# Editing a nanobody against a zinc ribbon protein

The target is a putative zinc ribbon domain-containing protein from Lactobacillales.

Target sequence: MAQKVFCQSCGMPLQNKADFGTNKDGSFSTEYCSYCYLNGEFVDPNATVASMIAVGEKGIEQNPQMGKITKFFLKKMYPMQVKNLKRWK

Starting nanobody, numbered sequentially: QVQLQESGGGLVQAGGSLRLSCTTSGFSIFARYMSWFRQAPGEEREFVGAISLNSGTTDYADSVEGRFTISRDNAKNTFYLQMNSLKTEDTAVYYCARNDLFGSSGYTEENYNVWGQGTQVTVSS

Predicted structure:
């Protein structure tokens, strides 16, 4: 049974090779996605927990496959989920 | 609304090569990779390969690995599928697609919300 891993910066699920970020030596990160983490560094090293939450809330709102009720609850829960990710602790 | 446009399809002999192009007018903030799919008549769309938008990491279906290569131009708005050693089984309509959905991952068709119109590739024996 495959268990999903989530990016420890933005919370996006990681499943396939193209989802994972890269370490400095070119190997795949086990914890961060390709949007957030390249070559052993965060793409935006000056991001804050607040700025990451704002980006993710916009992504939730813009997802046309989520219903209004799902968007409402995810937007309420997402800030706490981000605060518990490894990057922001 | 972002649109994708494929081009470069055509008729080619088995063993030959063909290069498809896909252009995009933009990206959502959560788009992570561009992908190619293909669909033969009467069949479901099949994942062909993907390229990460930030890292350039590629991933391929087993049926095409070693023969097909995905790349991206310097302006970052055009993606290519180089198809070498073509077989008659590669005959299909080829689509580029992008997953712009927050919270979705995987190479299954339902995870992609932006699709091109398709370009026909026909491989003759």
């Amino acid at each position: 049974m495959a268990q999903k891993v989530f990016c420890q910066s933005c919370g996006m699920p990681l499943q396939n090779k193209a989802d994972f970020g890269t370490n400095k030596d070119g190997s795949f990160s086990t914890e961060y996605c390709s949007y957030c983490y390249l070559n052993g560094e965060f793409v935006d090293p000056n991001a804050t927990v607040a700025s990451m939450i704002a980006v993710g809330e916009k992504g939730i709102e813009q997802n046309p496959q989520m219903g209004k009720i799902t968007k409402f609850f995810l937007k309420k829960m997402y800030p706490m989920q981000v605060k518990n990710l490894k990057r922001w602790k | 609304q972002v649109q994708l446009q494929e081009s470069g399809g055509g008729l080619v002999q088995a063993g030959g090569s063909l290069r498809l192009s896909c252009t995009t007018s933009g990206f959502s903030i959560f788009a992570r990779y561009m992908s190619w799919f293909r669909q033969a008549p009467g069949e479901e769309r099949e994942f062909v390969g993907a390229i990460s938008l930030n890292s350039g990491t590629t991933d391929y279906a087993d049926s095409v690995e070693g023969r097909f290569t995905i790349s991206r131009d310097n302006a970052k708005n055009t993606f290519y599928l180089q198809m070498n050693s073509l077989k008659t089984e590669d005959t299909a309509v080829y689509y580029c697609a992008r997953n712009d959905l927050f919270g979705s991952s995987g190479y299954t068709e339902e995870n992609y919300n932006v699709w091109g119109q398709g370009t026909q590739v026909t491989v003759s024996s």

All structures and effects on binding are computed estimates, presumably plausible but not measured.

## T58->W

Binder T58 in CDR2 hydrogen-bonds to target K17 through its backbone. What does tryptophan do here?

Prediction: The edit is expected to destabilize the complex. The K17 bond survives, but binder I29 loses its backbone bond to target Y35. The large ring adds no contact, and its link to that loss is unclear.

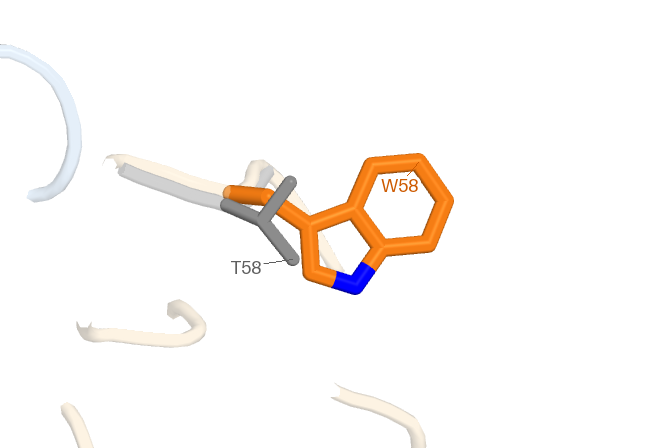
T58->W, with the old side chain gray and the new one orange; target residues, blue elsewhere, are too distant to appear. Dashes in these pictures mark polar contacts in a single prediction; the text follows the consensus of the predictions, so the two can differ.

## S104->D

Binder S104 in CDR3 grazes target M12 and P13. How does aspartate fare?

Prediction: It is modelled as harmless but is not kept. D104 only brushes target P13, and contacts gained and lost elsewhere may cancel out.

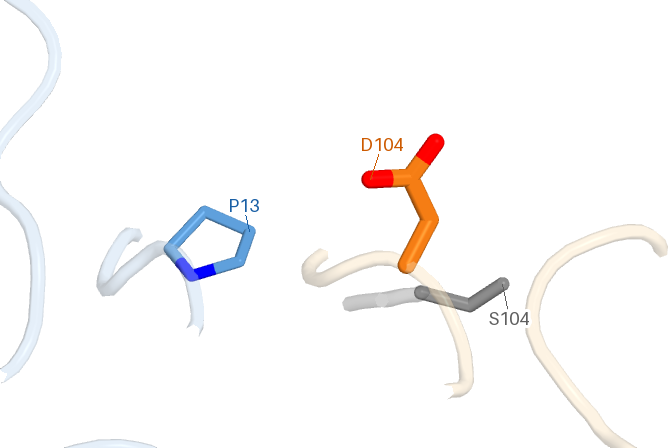
S104->D beside target P13.

## I29->E/A31->G

In CDR1, the backbone of binder I29 bonds to target Y35, while A31 has no lasting contact. What follows from glutamate and glycine?

Prediction: The pair is predicted to stabilize the complex, and this mutant becomes the parent sequence. E29 forms a salt bridge with target K58, while G31 stays unengaged. Charge pairing is a plausible reason, but neither edit is tested alone.

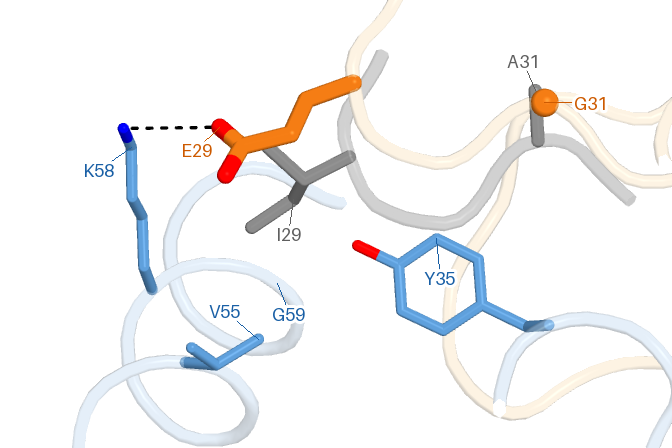
I29->E/A31->G with target Y35, V55, K58 and G59.

## L101->G/N111->S

In CDR3, binder L101 rests against target N63, P64 and Q65, and N111 has no steady partner. What if both shrink?

Prediction: Computed stability is about the same, so the parent sequence stays. Both new residues only skim the target. Binder S28 gains a hydrogen bond to target Q62, one of several CDR1 gains that may offset lost packing.

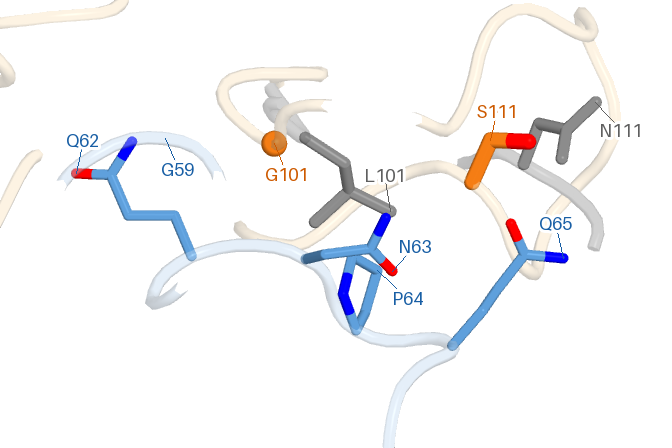
L101->G/N111->S with target G59 and Q62 through Q65.

## Y107->D/E110->M

Binder Y107 lies against target N16 and bonds to the backbone of target A18; binder E110 grazes target Q65. What do these CDR3 edits do?

Prediction: They are expected to be very harmful. No reliable binding pose emerges. Replacing the ring with a negative charge near target D19 may contribute, though the two edits cannot be separated.

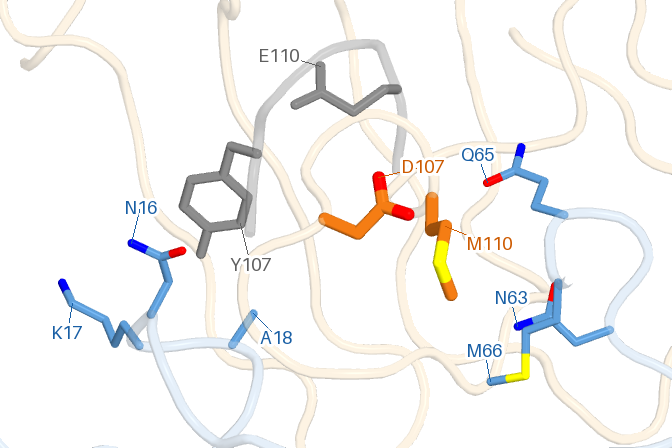
Y107->D/E110->M laid onto the parent's pose, with target N16, K17, A18 and Q65.

## Y33->H/G106->K

Binder Y33 in CDR1 contacts target A18 and hydrogen-bonds to target D19. Binder G106 in CDR3 skims target Q15, N16 and D19. How do histidine and lysine compare?

Prediction: Together they are predicted to destabilize the complex greatly. Both make only glancing contact, and binder Y107 loses its bond to target A18. Histidine may be too short to replace tyrosine, or lysine may distort the loop.

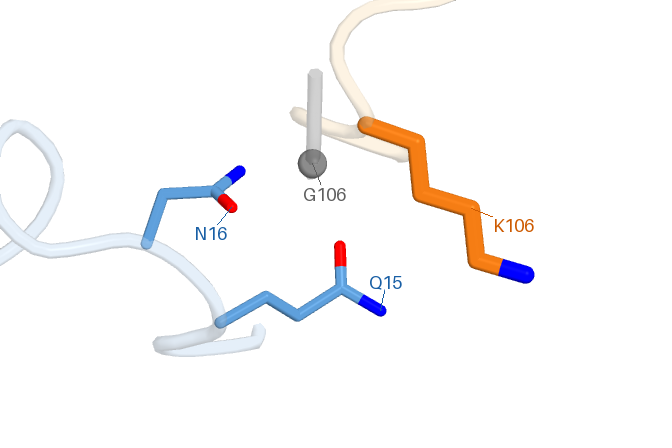
The G106->K edit with target Q15 and N16.

## Y33->R/Y107->D

Between them, these binder tyrosines engage target N16, A18 and D19. What happens when both become charged?

Prediction: The mutant is modelled as very harmful, with no dependable pose. Arginine could in principle pair with target D19, but losing both rings probably removes too much of the fit.

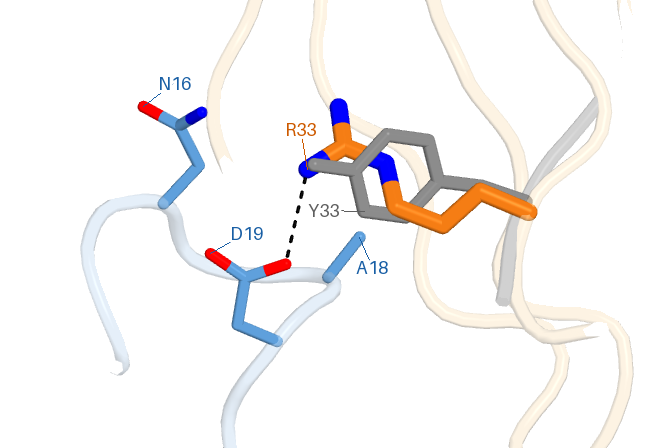
The Y33->R edit with target N16, A18 and D19.

## G103->L

Binder G103 in CDR3 makes faint contact with target M12 and P13. What does leucine change?

Prediction: Leucine is predicted to be helpful and joins the parent sequence. It nestles among target M12, I60, M66 and L74, probably burying a hydrophobic patch that glycine cannot cover.

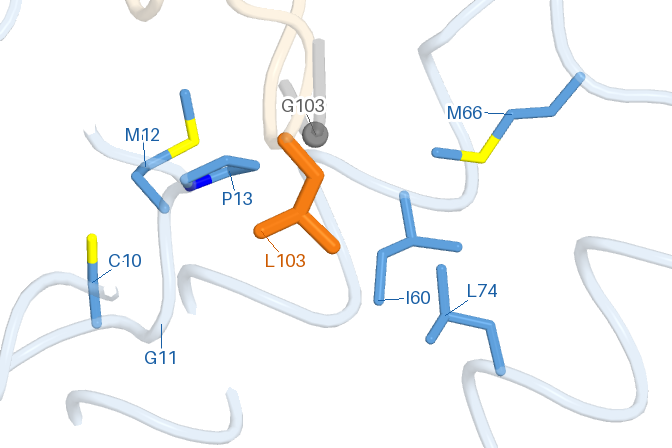
G103->L with target M12, P13, I60, M66 and L74.

## S52->Q/T58->I

In CDR2, binder S52 sits against target A18, and binder T58 brushes target K17. How do larger side chains fare?

Prediction: The pair is expected to be harmful. Q52 adds packing and a hydrogen bond with target S34, and the I58 backbone bonds to target K17. Binder N54 loses its contact with target S34, but the contacts do not clearly explain the decline.

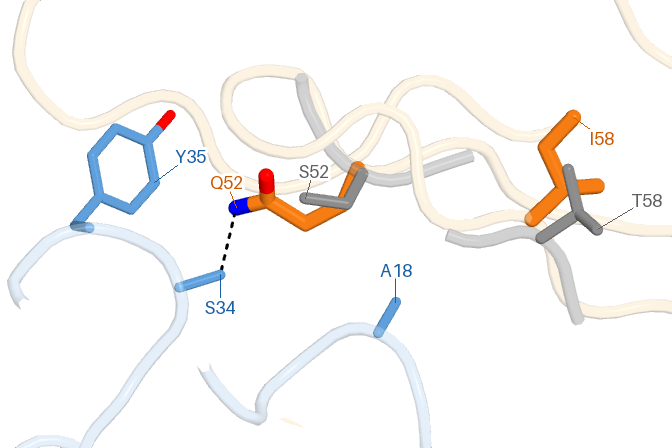
S52->Q/T58->I with target A18, S34 and Y35.

## N54->R

Binder N54 in CDR2 touches target S34 and L38. What does arginine do?

Prediction: The edit is computed to be harmless and is not carried forward. R54 keeps both contacts, reaches target Y35 and bonds to its backbone. Binder L103 loses target M12, which may cancel the gain.

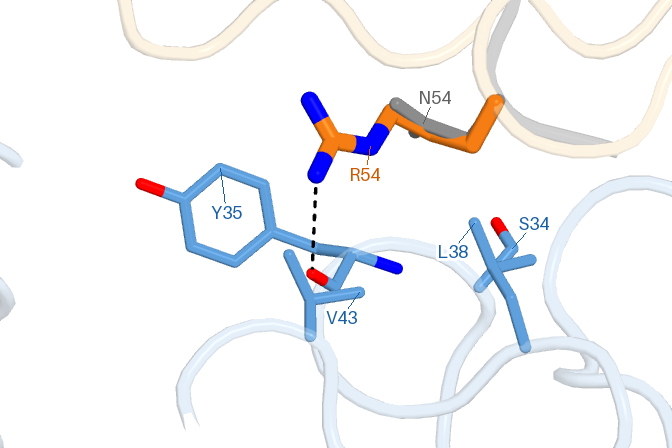
N54->R with target S34, Y35, L38 and V43.

## L101->G

Binder L101 still rests on target N63, P64 and Q65. What does glycine do as a single edit?

Prediction: It is predicted to stabilize the complex and enters the parent sequence. G101 only grazes those residues, but binder F102 trades target Y78 for Y35, and binder L103 gains target P13. A more flexible loop may seat these neighbors better. The earlier, neutral mutant with G101 lacked L103 and carried S111; either could explain the difference.

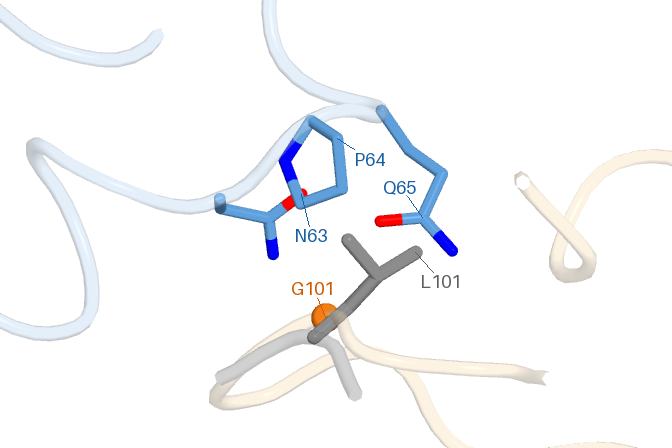
L101->G with target N63, P64 and Q65.

## T57->W/N113->V

Binder T57 in CDR2 fits against target K17, A18 and F28, while binder N113 in CDR3 meets target P64. What comes of making both hydrophobic?

Prediction: The model has them strongly destabilizing the complex. W57 retains only target F28, V113 keeps target P64, and binder L103 loses target M12 and P13. Tryptophan may be too bulky, although valine could share the blame.

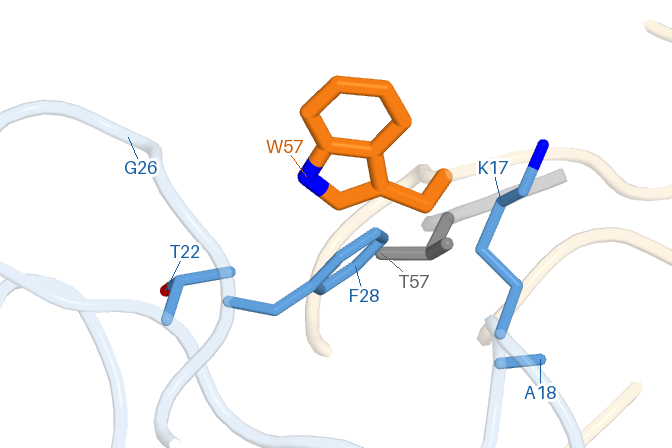
The T57->W edit with target K17, A18, T22 and F28.

## G101->P

Binder G101 lightly touches target N63, P64 and Q65. How does proline compare?

Prediction: Proline is expected to be very harmful. Its own contacts remain slight, while binder F30 loses packing with target Y35, and binder Y33 with target D19. Its constrained backbone may reshape CDR3 and shift the other loops.

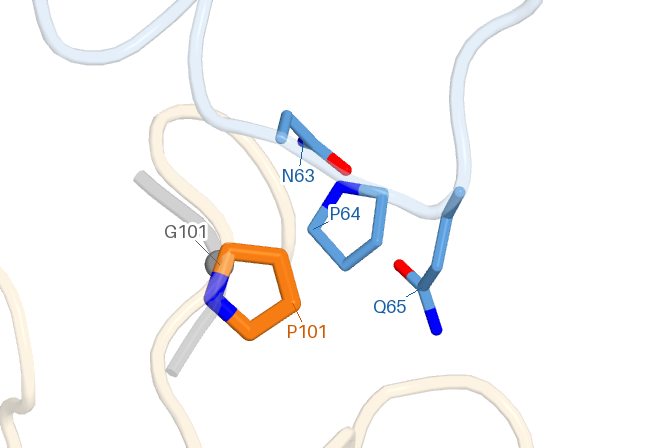
G101->P with target N63, P64 and Q65.

## T57->V

Binder T57 contacts target K17, A18 and F28. What if a methyl replaces its hydroxyl?

Prediction: Valine is modelled as harmless, and the parent sequence keeps threonine. V57 still meets target K17 and F28, suggesting that the hydroxyl is dispensable.

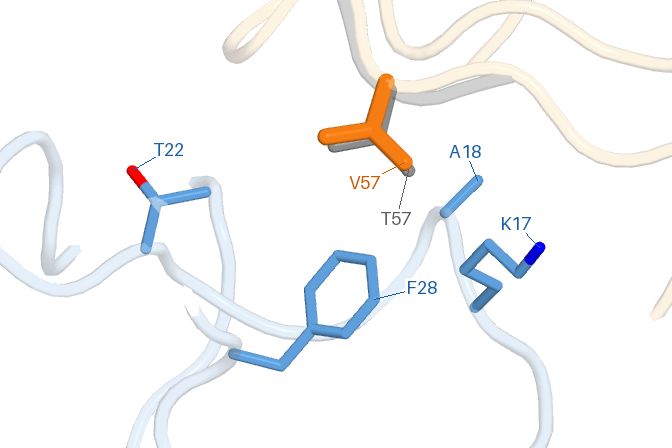
T57->V with target K17, A18, T22 and F28.

## L103->G

Binder L103 now lies against target M12, P13, I60, L74 and Y78. What does returning to glycine do?

Prediction: The reversal is predicted to destabilize the complex severely. G103 merely skims target P13, N63 and M66, supporting the idea that leucine acts as a hydrophobic anchor.

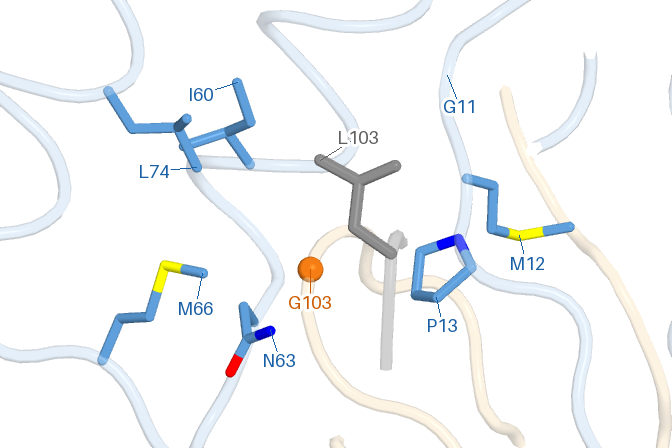
L103->G with target M12, P13, I60, N63, M66 and L74.

## D59->N

Binder D59 in CDR2 leans on target K17 and bonds to its backbone. How does the neutral amide fare?

Prediction: The swap is computed to be harmful. N59 keeps the packing but loses the bond, and binder Y107 loses its bond to target A18. The carboxylate is probably the better acceptor and may also attract the lysine.

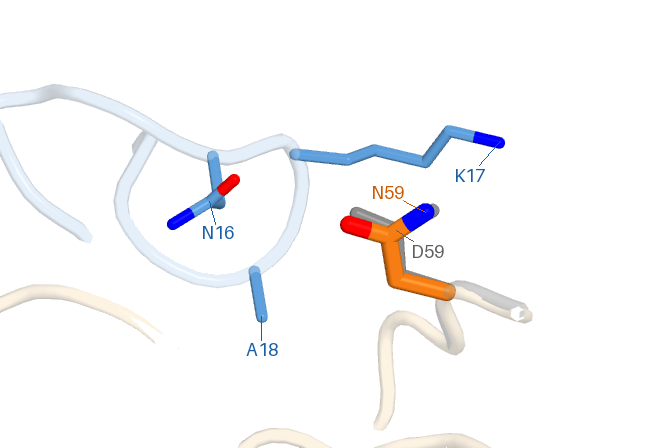
D59->N with target N16, K17 and A18.

## T57->I

Binder T57 sits against target K17, A18 and F28. What does isoleucine do there?

Prediction: It is expected to destabilize the complex. I57 keeps target K17 and F28 and exchanges A18 for T22. Since valine also gives up A18 without penalty, the extra bulk is the likelier cause.

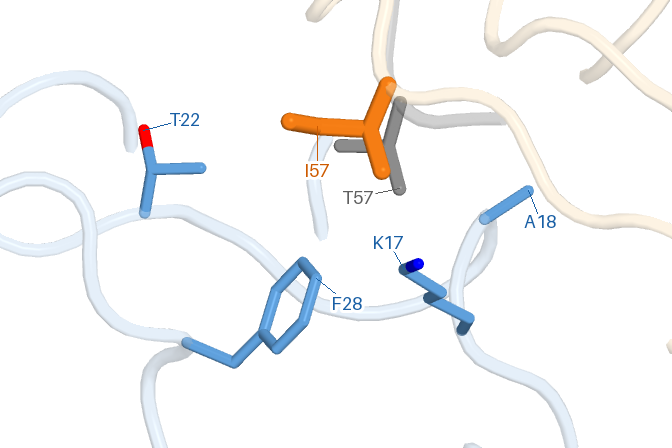
T57->I with target K17, A18, T22 and F28.

## I29->E/A31->G/L101->G/G103->L

The best design carries these four edits and is predicted to form a far more stable complex than the starting nanobody, with a confidently modelled interface.

Final sequence: QVQLQESGGGLVQAGGSLRLSCTTSGFSEFGRYMSWFRQAPGEEREFVGAISLNSGTTDYADSVEGRFTISRDNAKNTFYLQMNSLKTEDTAVYYCARNDGFLSSGYTEENYNVWGQGTQVTVSS

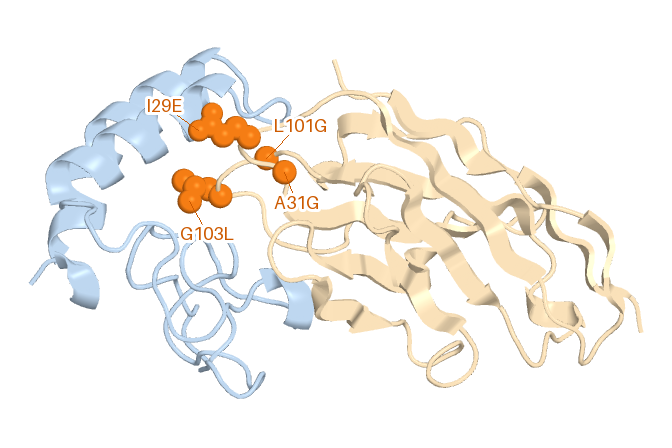
The final complex, with the target pale blue, the binder pale orange and side chains that differ from the start as orange spheres.

## What this target wants from a binder

The predictions favor a hydrophobic CDR3 tip. Binder L103, the best-supported anchor, covers target M12, P13, I60, L74 and Y78, while the unedited F102 meets target C10, M12, Y35, G56 and G59. Alongside them, flexible glycine is preferred at binder position 101.

Around target N16 through D19, they favor keeping binder Y33 and Y107, whose side chains both pack and hydrogen-bond, although these are only replaced in double mutants. Binder position 59 prefers aspartate to asparagine, and 57 suits a small branched residue, threonine or valine. In CDR1, E29 facing target K58 is favored together with G31.

The predictions argue against proline at binder position 101, glycine at 103, bulkier residues at 57 or 58, and charged replacements for the two tyrosines. Extra contacts alone, as with binder Q52 or R54, do not ensure better predicted binding.